# Reading an antibody interface on a helix-turn-helix domain

The target, an HTH crp-type domain-containing protein from a Gemmatimonadota bacterium: MSRRLRRVDEKVGSLVLLDVNGRVAQLLLDLADEAGSDKITRRLTHHTIAQMIGSSRETVSRTMRELVDRGYIEISRREILIRDRAALEASAGRS

The starting binder, an antibody Fv made of VH and VL: VH: QVQLVQSGAEVKKPGESVKVSCKASGYTFTDYILHWVRQAPGQGLEWMGWISARRDNTQYNEKFKGRVTITADKSTSTAYMELSSLRSEDTAVYYCARAGPGRFYWGQGTTVTVSS VL: DIQMTQSPSSLSASVGDRVTITCKASQNDFIDLAWYQQKPGKAPKLLISSDNKLHSGVPSRFSGSGSGTDFTLTISSLQPEDFATYFCQQVVYTPSTFGQGTKVEIK

The two are predicted to dock like this:
């Protein structure tokens, strides 16, 4: 088996073991890292996020609201801004 | 059980500053952001800004940027909002409010009157 | 900013009337809506959270409904203590924004 196949298996296993809060946090951090910025300007609906992490839209909406209420992120009309990266990393199990 | 207790009413003259305190209890002060919102007589509610005591980071409404400073003291679980260069149109009730979940928990309000 | 457009701005009603107040959001993603009652000189009092969840201790004559961008507060049978100003709030987007309020007055 190639190294690529082992990495895919490890990623799938990690996503299955994280709770929804951890999976959302991991996704947001991955998107920010990909952009090289704490501003995530890709237009993502909660439905799309739910598909990407294997959850319901309602659960994603509730999770995103909690992240806002804690001050970990801000959501504006055009972007999601990470305001406390360390806290978001802890939520994703990256402590 | 979330409680936000604000400092008392203030009467100020134009050009002065006011600092309103908000003592929080019934939750871990660093866990949730705290907002400041004002309401002029007979008017709607206007968001001024928020603070996270966890990181001491803030966000301000651009309307007030340069005149408002929001701070927090973790040792006393108390947030402060200071508004400088007061004008008569700053006469309002000022509220602190804790975010979430799905609502604000409001302080009792602090009346600030700006008059000559 | 997410605009919250509330209607009507005021209404006159009698005790026992059914009252309906609407709130429209300028955007339909991520909206989480709360409804508050406010009497003069008092802080806002929560009635409804999460669009339609009645807050503990609030009479069952109050209800919230809505989806997408359109939300409604209903008072099924207005009581004397219900004459107040009502407003909606979206609690997700920064800045958190409010409807301009609906004053419910005695006819």
């Amino acid at each position: 088996m190639s190294r690529r196949l082992r990495r895919v298996d490890e990623k799938v296993g990690s996503l299955v073991l994280l709770d929804v809060n951890g999976r959302v946090a991991q996704l947001l951090l991955d998107l920010a890292d990909e952009a090289g910025s704490d501003k995530i300007t890709r237009r993502l609906t909660h439905h799309t996020i739910a598909q990407m992490i294997g959850s319901s839209r309602e659960t994603v909406s509730r999770t995103m609201r909690e992240l806002v209420d804690r001050g970990y992120i801000e959501i504006s009309r055009r972007e999601i801004l990470i305001r406390d990266r360390a806290a978001l990393e802890a939520s994703a199990g990256r402590s | 059980q979330v409680q936000l207790v604000q400092s008392g009413a203030e009467v100020k003259k134009p050009g002065e500053s006011v600092k309103v305190s908000c003592k929080a209890s019934g939750y871990t002060f660093t866990d949730y952001i705290l907002h400041w919102v004002r309401q002029a007589p007979g008017q709607g509610l206007e968001w001024m800004g928020w603070i996270s005591a966890r990181r001491d980071n803030t966000q301000y409404n651009e309307k007030f940027k340069g005149r408002v400073t929001i701070t927090a003291d973790k040792s006393t679980s108390t947030a402060y909002m200071e508004l400088s260069s007061l004008r008569s149109e700053d006469t309002a009730v000022y509220y602190c409010a804790r975010a979430g979940p799905g609502r604000f928990y409001w302080g009792q309000g602090t009346t600030v009157t700006v008059s000559s | 900013d997410i605009q919250m457009t509330q209607s009507p701005s005021s209404l006159s009603a009698s005790v026992g009337d059914r009252v309906t107040i609407t709130c429209k959001a300028s955007q339909n993603d991520f909206i989480d809506l709360a409804w508050y009652q406010q009497k003069p000189g008092k802080a806002p009092k929560l009635l409804i959270s999460s669009d339609n969840k009645l807050h503990s201790g609030v009479p069952s004559r109050f209800s919230g409904s809505g989806s997408g961008t359109d939300f409604t507060l209903t008072i099924s049978s207005l009581q004397p203590e219900d004459f107040a100003t009502y407003f909606c709030q979206q609690v997700v987007y920064t800045p958190s924004t409010f409807g301009q309020g609906t004053k419910v007055e005695i006819k």

## The site

Every structure and binding effect described here is a computational prediction; nothing has been measured in a laboratory. Residues are numbered sequentially along each chain. Binder residues carry the label VH or VL, and residues without a label belong to the target.

The site is crowded with charge. Arg43, Arg65, Arg70, Arg77, Arg78 and Arg83 are basic, while Glu58, Glu66, Asp69, Glu74 and Asp84 are acidic. Between them lies a greasy patch that includes Leu44, Met64, Val68, Ile75 and Ile80. VH mostly faces the stretch from Glu66 to Asp84, and VL covers the patch and its basic rim.

Each design below changes the template, the best version so far. Try to guess each result before reading on.

## VH CDR1 and VL CDR3

What if arginine goes in place of VH Tyr32, histidine in place of VH Ser52 and leucine in place of VL Tyr93? VH Tyr32 hydrogen-bonds to Glu66 and Arg70 and rests on Asp69. VH Ser52 has no steady contact. VL Tyr93 covers Ile75, Ser76 and Arg77.

Prediction: computed binding goes down sharply, so the template is unchanged. VH Arg32 gains a salt bridge with Glu66 but sits near the like charge of Arg70. VH His52 reaches Arg70 and Gly71, while VL Leu93 keeps only Ile75. Charge repulsion and lost aromatic cover may both contribute, but the three swaps cannot be separated.

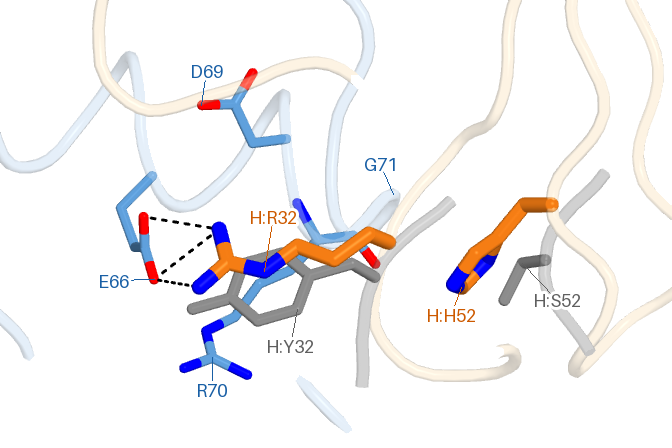
Arginine in place of VH Tyr32 and histidine in place of VH Ser52, near Glu66, Asp69, Arg70 and Gly71; old side chains are gray, new ones orange and target residues blue. Only one of the repeated predictions is pictured each time, with dashes for its possible hydrogen bonds; the discussion ignores those that don't recur across predictions.

Can the loops take more bulk and charge? This design puts lysine in place of VH Gly100, aspartate in place of VL Gln27 and tryptophan in place of VL Val92. The old residues make only light contact: VH Gly100 with Asp69, VL Gln27 with Arg77, and VL Val92 with Arg65, Val68 and Ile75.

Prediction: the trio is predicted to be harmful, and the template stays. VL Asp27 does form a salt bridge with Arg77, and VL Trp92 spreads over His46, Met64 and Ile75. VH Lys100 gains almost nothing. The added contacts do not explain the drop, and no single swap can be blamed.

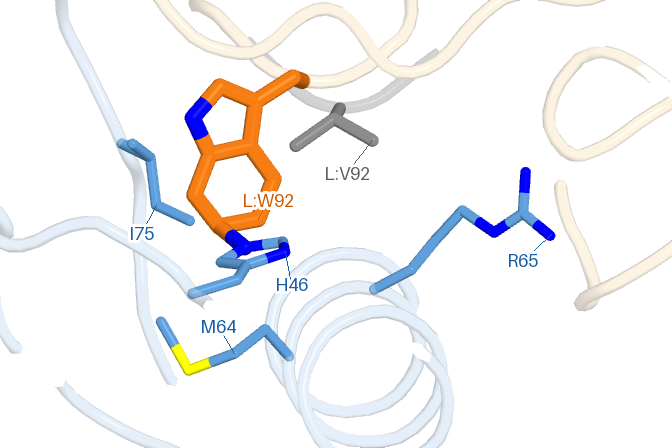
Tryptophan in place of VL Val92, near His46, Met64, Arg65 and Ile75.

## VH CDR3, VL CDR1 and VH CDR2

What does trimming VH CDR3 do? Glycine goes in place of VH Pro101, which only grazes Asp69, and alanine in place of VH Phe104, which has no steady contact with the target.

Prediction: the pair is expected to enhance affinity, and both swaps join the template. The backbone of VH Gly101 now hydrogen-bonds to Glu66, and that of VH Gly100 to Asp69. VH Trp50 gives up its contacts with Glu74. Glycine is more flexible than proline, which may help the loop settle, though the share owed to VH Ala104 is unknown.

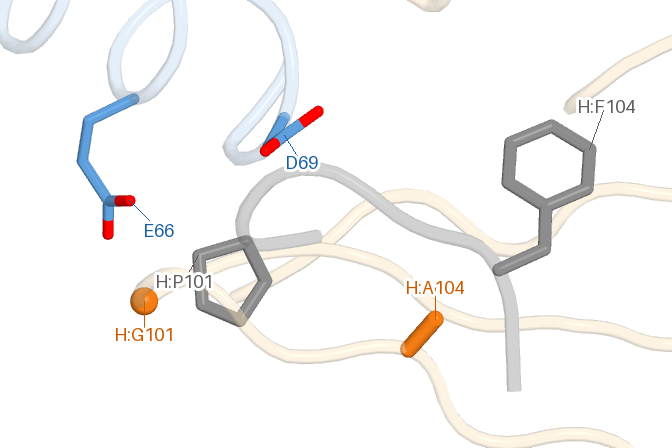
Glycine in place of VH Pro101 and alanine in place of VH Phe104, near Glu66 and Asp69.

Does VL need its acid opposite Arg65? Proline goes in place of VL Asp32, which forms a salt bridge with Arg65.

Prediction: the swap is neutral, and the template keeps VL Asp32. Proline makes no steady contact, but VL Ser50 now hydrogen-bonds to Arg65. That new polar contact may offset the lost charge pair.

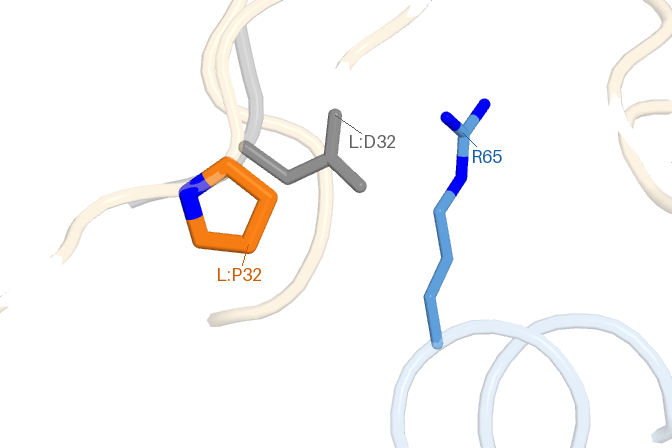
Proline in place of VL Asp32, near Arg65.

What if a charged residue facing an opposite charge becomes greasy? Isoleucine goes in place of VH Arg55, which forms a salt bridge with Asp84.

Prediction: computed binding goes up, and VH Ile55 enters the template. It still rests against Asp84, without the salt bridge. VH Arg54 next door also pairs with Asp84, so a second arginine may be redundant. The contacts alone do not show why isoleucine is better.

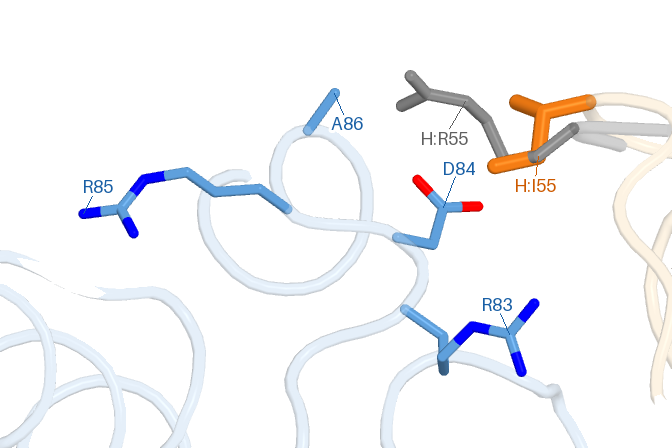
Isoleucine in place of VH Arg55, near Arg83, Asp84, Arg85 and Ala86.

## VL CDR1 and VH CDR1

Is an aromatic ring needed on the greasy patch? Methionine goes in place of VL Phe30, which covers His46, Ile75 and Ile80.

Prediction: the swap is predicted to be harmless, with no gain, so VL Phe30 stays. Methionine holds on to His46 but loses steady contact with the two isoleucines. Both side chains are large and nonpolar, which may be enough here.

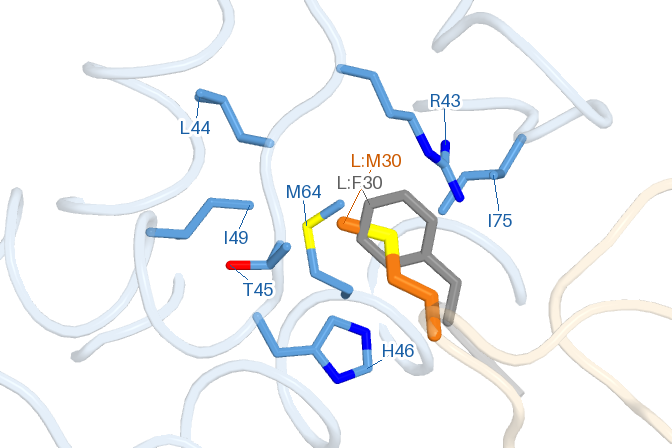
Methionine in place of VL Phe30, near Leu44, His46, Met64 and Ile75.

Can VH Asp31 be put to better use? It only brushes Arg70, and tyrosine takes its place.

Prediction: computed binding holds level, and the template does not change. VH Tyr31 hydrogen-bonds to Arg70 and lies against it, but VH Tyr32 loses its own hydrogen bond to the same arginine. One contact seems to be traded for another.

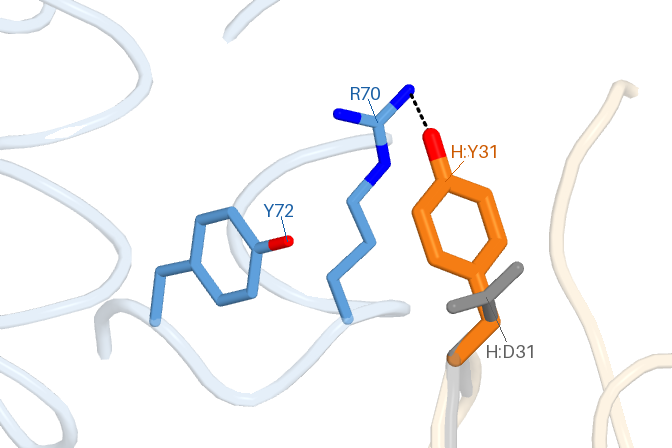
Tyrosine in place of VH Asp31, near Arg70 and Tyr72.

Would a longer acid help beside methionine? This design puts methionine in place of VL Phe30, which covers His46, Ile75 and Ile80, and glutamate in place of VL Asp32, which pairs with Arg65.

Prediction: the pair is neutral, and neither swap is kept. VL Met30 touches His46 and Ile75, and VL Glu32 keeps the salt bridge with Arg65. Greasy character and negative charge are both preserved, which fits the flat result.

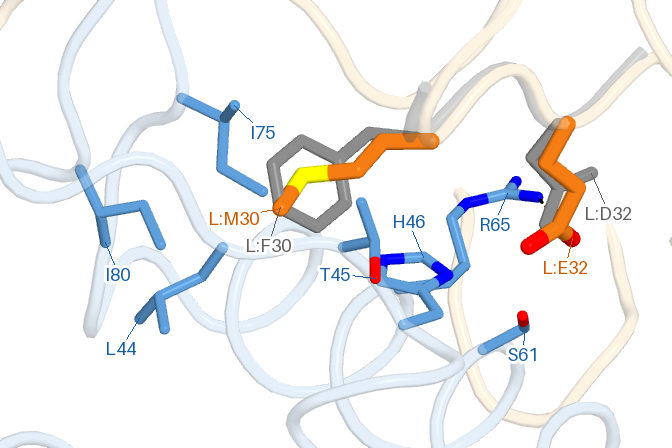
Methionine in place of VL Phe30 and glutamate in place of VL Asp32, near His46, Arg65, Ile75 and Ile80.

## VH loops from Glu66 to Asp84

What happens with an acid close to Glu66? Aspartate goes in place of VH Gly101, whose backbone hydrogen-bonds to Glu66, and glycine in place of VH Ser52, which just reaches Arg70.

Prediction: no real change in computed binding, so the template stands. VH Asp101 keeps the backbone hydrogen bond despite bringing a like charge near Glu66. VH Gly52 has no steady contact. The retained bond may help the loop tolerate the repulsion.

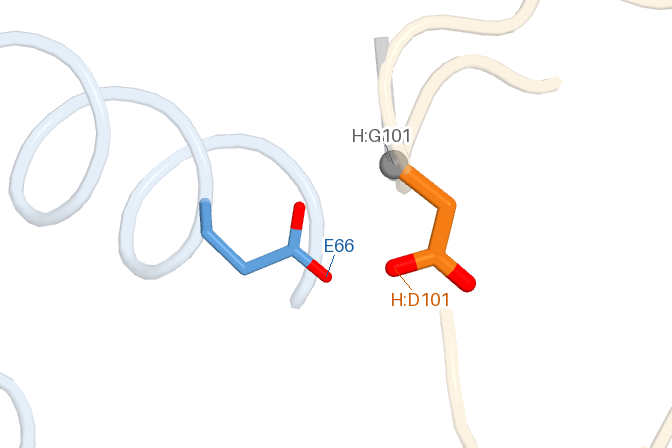
Aspartate in place of VH Gly101, near Glu66.

Can three VH positions change together? Tyrosine goes in place of VH Asp31, leucine in place of VH Ile33 and asparagine in place of VH Arg54. VH Asp31 grazes Arg70. VH Ile33 rests on Asp69 and shares a backbone hydrogen bond with it. VH Arg54 forms a salt bridge with Asp84 and touches Ala87.

Prediction: the trio is predicted to be neutral, and none of it is carried forward. VH Leu33 spreads to Arg70 and Gly71, and VH Tyr31 bonds to Arg70 as VH Tyr32 lets go. VH Asn54 replaces the salt bridge with a hydrogen bond to Asp84. Gains and losses may cancel, but the separate effects are hidden.

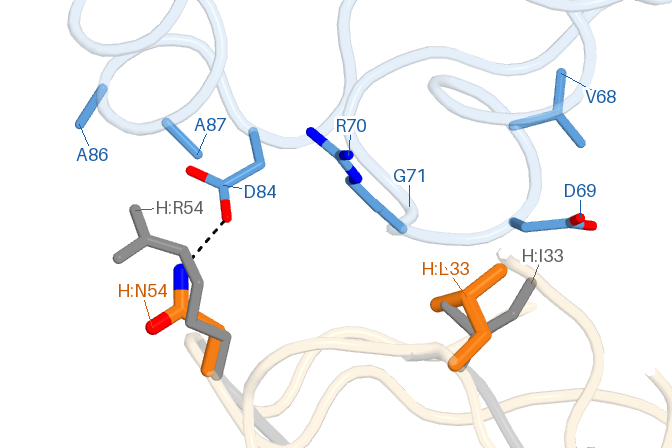
Leucine in place of VH Ile33 and asparagine in place of VH Arg54, near Asp69, Arg70, Gly71, Asp84 and Ala87.

What if leucine at VH 33 is paired with changes in VL? Here leucine replaces VH Ile33, isoleucine replaces VL Val92 and aspartate replaces VL Tyr93. VH Ile33 rests on Asp69, VL Val92 touches Arg65 and Ile75, and VL Tyr93 covers Ile75, Ser76 and Arg77.

Prediction: the trio is predicted to be beneficial, and all three swaps enter the template. VH Leu33 reaches Arg70 and Gly71, and VL Ile92 adds Met64 and Val68. VL Asp93 itself touches the target only lightly, but nearby VL Asp29 gains a salt bridge with Arg78. Wider nonpolar contact and acids near a basic rim are plausible reasons, shared among the three.

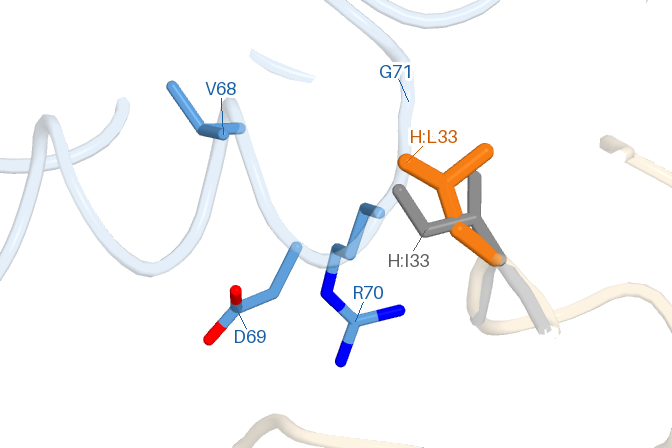
Leucine in place of VH Ile33, near Val68, Asp69, Arg70 and Gly71.

## The VL patch and its neighbors

Can the greasy patch accept polar side chains? This design puts aspartate in place of VL Asn28, glutamine in place of VL Phe30 and threonine in place of VL Ile92. VL Asn28 grazes Arg78. VL Phe30 covers Leu44, His46, Ile75, Arg78 and Ile80, and VL Ile92 covers Met64, Arg65, Val68 and Ile75.

Prediction: the trio is harmless but no better, so the template is kept. VL Gln30 hydrogen-bonds to the backbone of His46, while VL Thr92 touches little. VL Val91 gains a backbone hydrogen bond to Arg65. New polar contacts may repay some of the lost greasy cover.

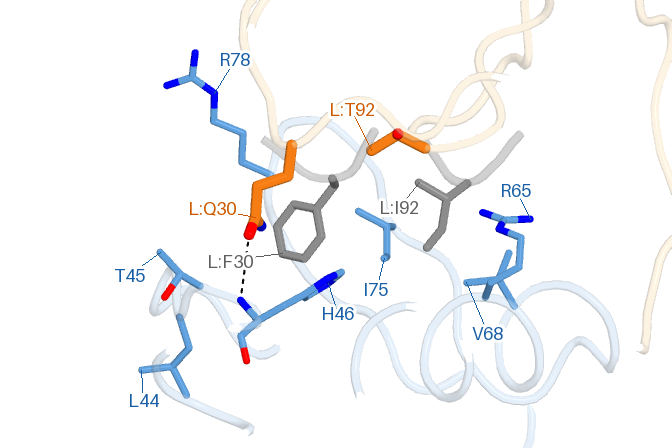
Glutamine in place of VL Phe30 and threonine in place of VL Ile92, near Leu44, His46, Val68, Ile75 and Arg78.

Is there room for a slightly larger side chain at VL Val91, which lies against Arg65? Isoleucine takes its place.

Prediction: the swap is neutral, and valine remains. VL Ile91 still lies against Arg65, but VL Asp32 and VL Ile92 lose some of their contact with that residue. The two side chains are alike in character, so a small effect is unsurprising.

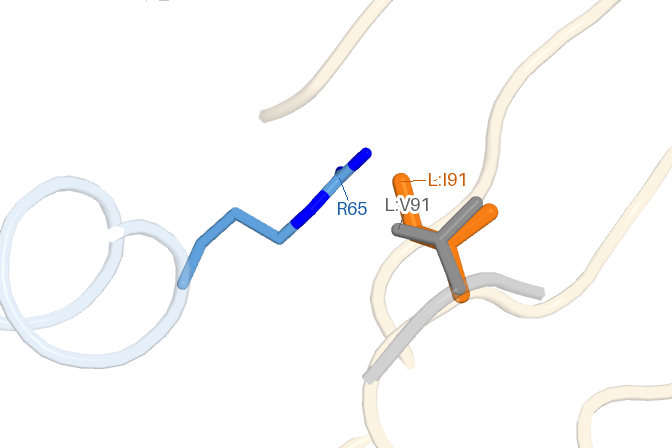
Isoleucine in place of VL Val91, near Arg65.

What if VL CDR2 gives up a charge? Serine goes in place of VL Lys53, which forms a salt bridge with Glu58, and proline in place of VL Val91, which rests on Arg65.

Prediction: computed binding is about the same, and the template keeps both old residues. VL Ser53 has no steady contact, and VL Asp32 loses its salt bridge with Arg65. VL Pro91 still touches Arg65, and VL Ser50 now hydrogen-bonds to it. That bond may offset part of the loss.

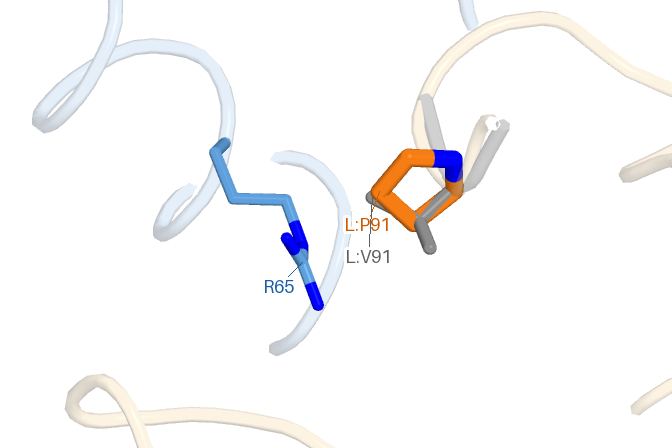
Proline in place of VL Val91, near Arg65.

Does an aromatic ring suit the center of the patch? Phenylalanine goes in place of VL Ile92, which covers Met64, Arg65, Val68 and Ile75, and tyrosine in place of VH Asp31, which brushes Arg70.

Prediction: the pair is predicted to be neutral, and the template holds. VL Phe92 keeps all the old contacts and adds His46. VH Tyr31 again takes over the hydrogen bond to Arg70 from VH Tyr32, and VL Asp29 loses its salt bridge with Arg43. The extra contact may simply balance that loss.

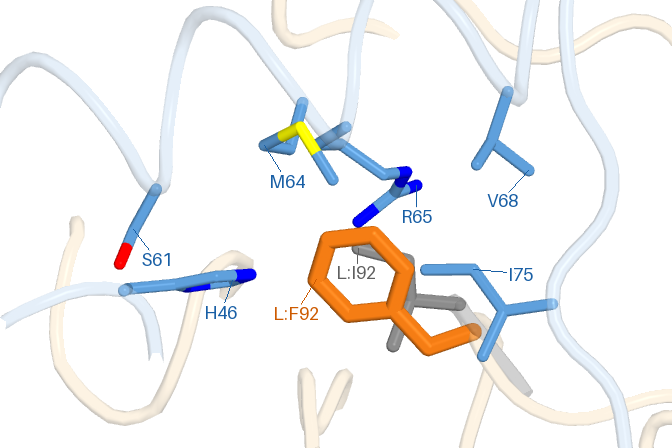
Phenylalanine in place of VL Ile92, near His46, Met64, Arg65, Val68 and Ile75.

## VL CDR1 at the basic rim

What if the charge at the rim is reversed? Arginine goes in place of VL Asp29, which forms salt bridges with Arg43 and Arg78.

Prediction: surprisingly, the swap is neutral, and VL Asp29 stays. VL Arg29 sits near the like charge of Arg77, yet lies against both Arg77 and Arg78. Its longer side chain may recover in contact what it loses in charge pairing.

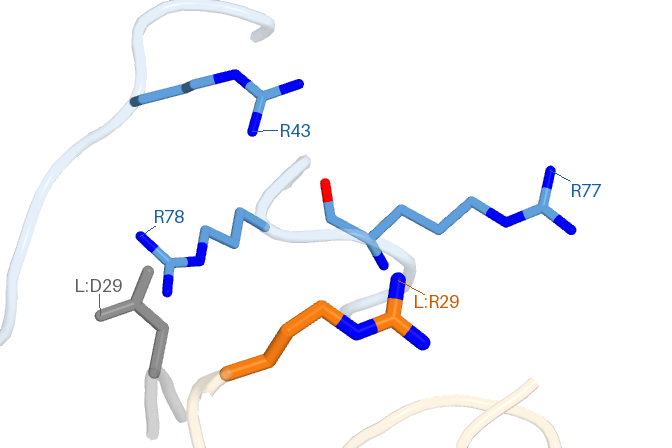
Arginine in place of VL Asp29, near Arg43, Arg77 and Arg78.

Do three conservative swaps add up? Valine goes in place of VH Ile55, which touches Asp84. Methionine goes in place of VL Phe30, which covers Leu44, His46, Ile75, Arg78 and Ile80, and glutamate in place of VL Asp32, which pairs with Arg65.

Prediction: the trio is neutral, and the template is unchanged. VH Val55 still rests on Asp84, and VL Met30 keeps most of the patch. VL Glu32 loses its salt bridge and only skims Arg65. Similar size and polarity may explain the modest effect.

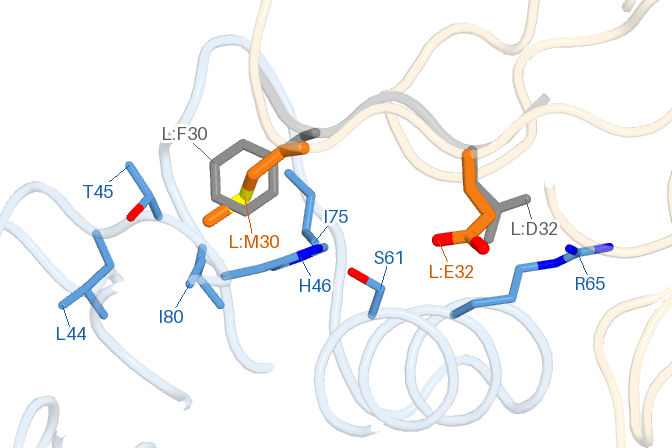
Methionine in place of VL Phe30 and glutamate in place of VL Asp32, near Leu44, His46, Ser61, Arg65 and Ile75.

## The complete interface

The best design overall is the template with VH Leu33, Ile55, Gly101 and Ala104, and VL Ile92 and Asp93. Its computed binding is far higher than that of the start.

The final binder, VH and VL: VH: QVQLVQSGAEVKKPGESVKVSCKASGYTFTDYLLHWVRQAPGQGLEWMGWISARIDNTQYNEKFKGRVTITADKSTSTAYMELSSLRSEDTAVYYCARAGGGRAYWGQGTTVTVSS VL: DIQMTQSPSSLSASVGDRVTITCKASQNDFIDLAWYQQKPGKAPKLLISSDNKLHSGVPSRFSGSGSGTDFTLTISSLQPEDFATYFCQQVIDTPSTFGQGTKVEIK

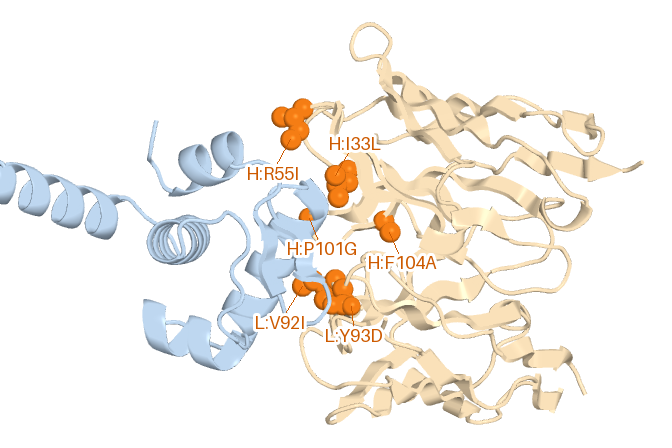
The whole final complex, with the target in pale blue, the binder in pale orange and the side chains that differ from the start as orange spheres.

## What this target wants from a binder

On the VH side, the predictions favor a nonpolar side chain at position 55 beside Asp84. Isoleucine in place of arginine is the one beneficial swap tested alone, and valine is tolerated in company. VH Arg54 supplies a salt bridge to Asp84, though asparagine also passes within a trio. At position 33, leucine belongs to a beneficial trio but also to a neutral one, so its own value is open.

In VH CDR3, a small, flexible residue at 101 is favored, with backbone hydrogen bonds to Glu66 and Asp69. That gain is shared with VH Ala104. VH Tyr32 bridges Glu66 and Arg70 and is a sensible residue to keep, as arginine there appears only in the worst trio.

On the VL side, a medium-sized nonpolar residue at 92 suits the patch around Met64, Val68 and Ile75. Phenylalanine and threonine are tolerated in combinations, while tryptophan appears only in a harmful one. Position 30 also lies on the patch and accepts phenylalanine, methionine or, in company, glutamine. Aspartate at 93, near Arg77 and Arg78, comes with a beneficial trio, and leucine there with a harmful one.

The acids at VL 29 and 32 match the arginines around them, but neither is essential in these predictions. VL Thr94 bonds to Glu74 and Ile75 and is never varied, so its importance is untested.

What should be avoided? The predictions advise caution with arginine at VH 32, lysine at VH 100 and tryptophan at VL 92, though each was tried only alongside other swaps. They also warn against counting contacts: a new salt bridge does not guarantee stronger predicted binding, and losing one need not weaken it.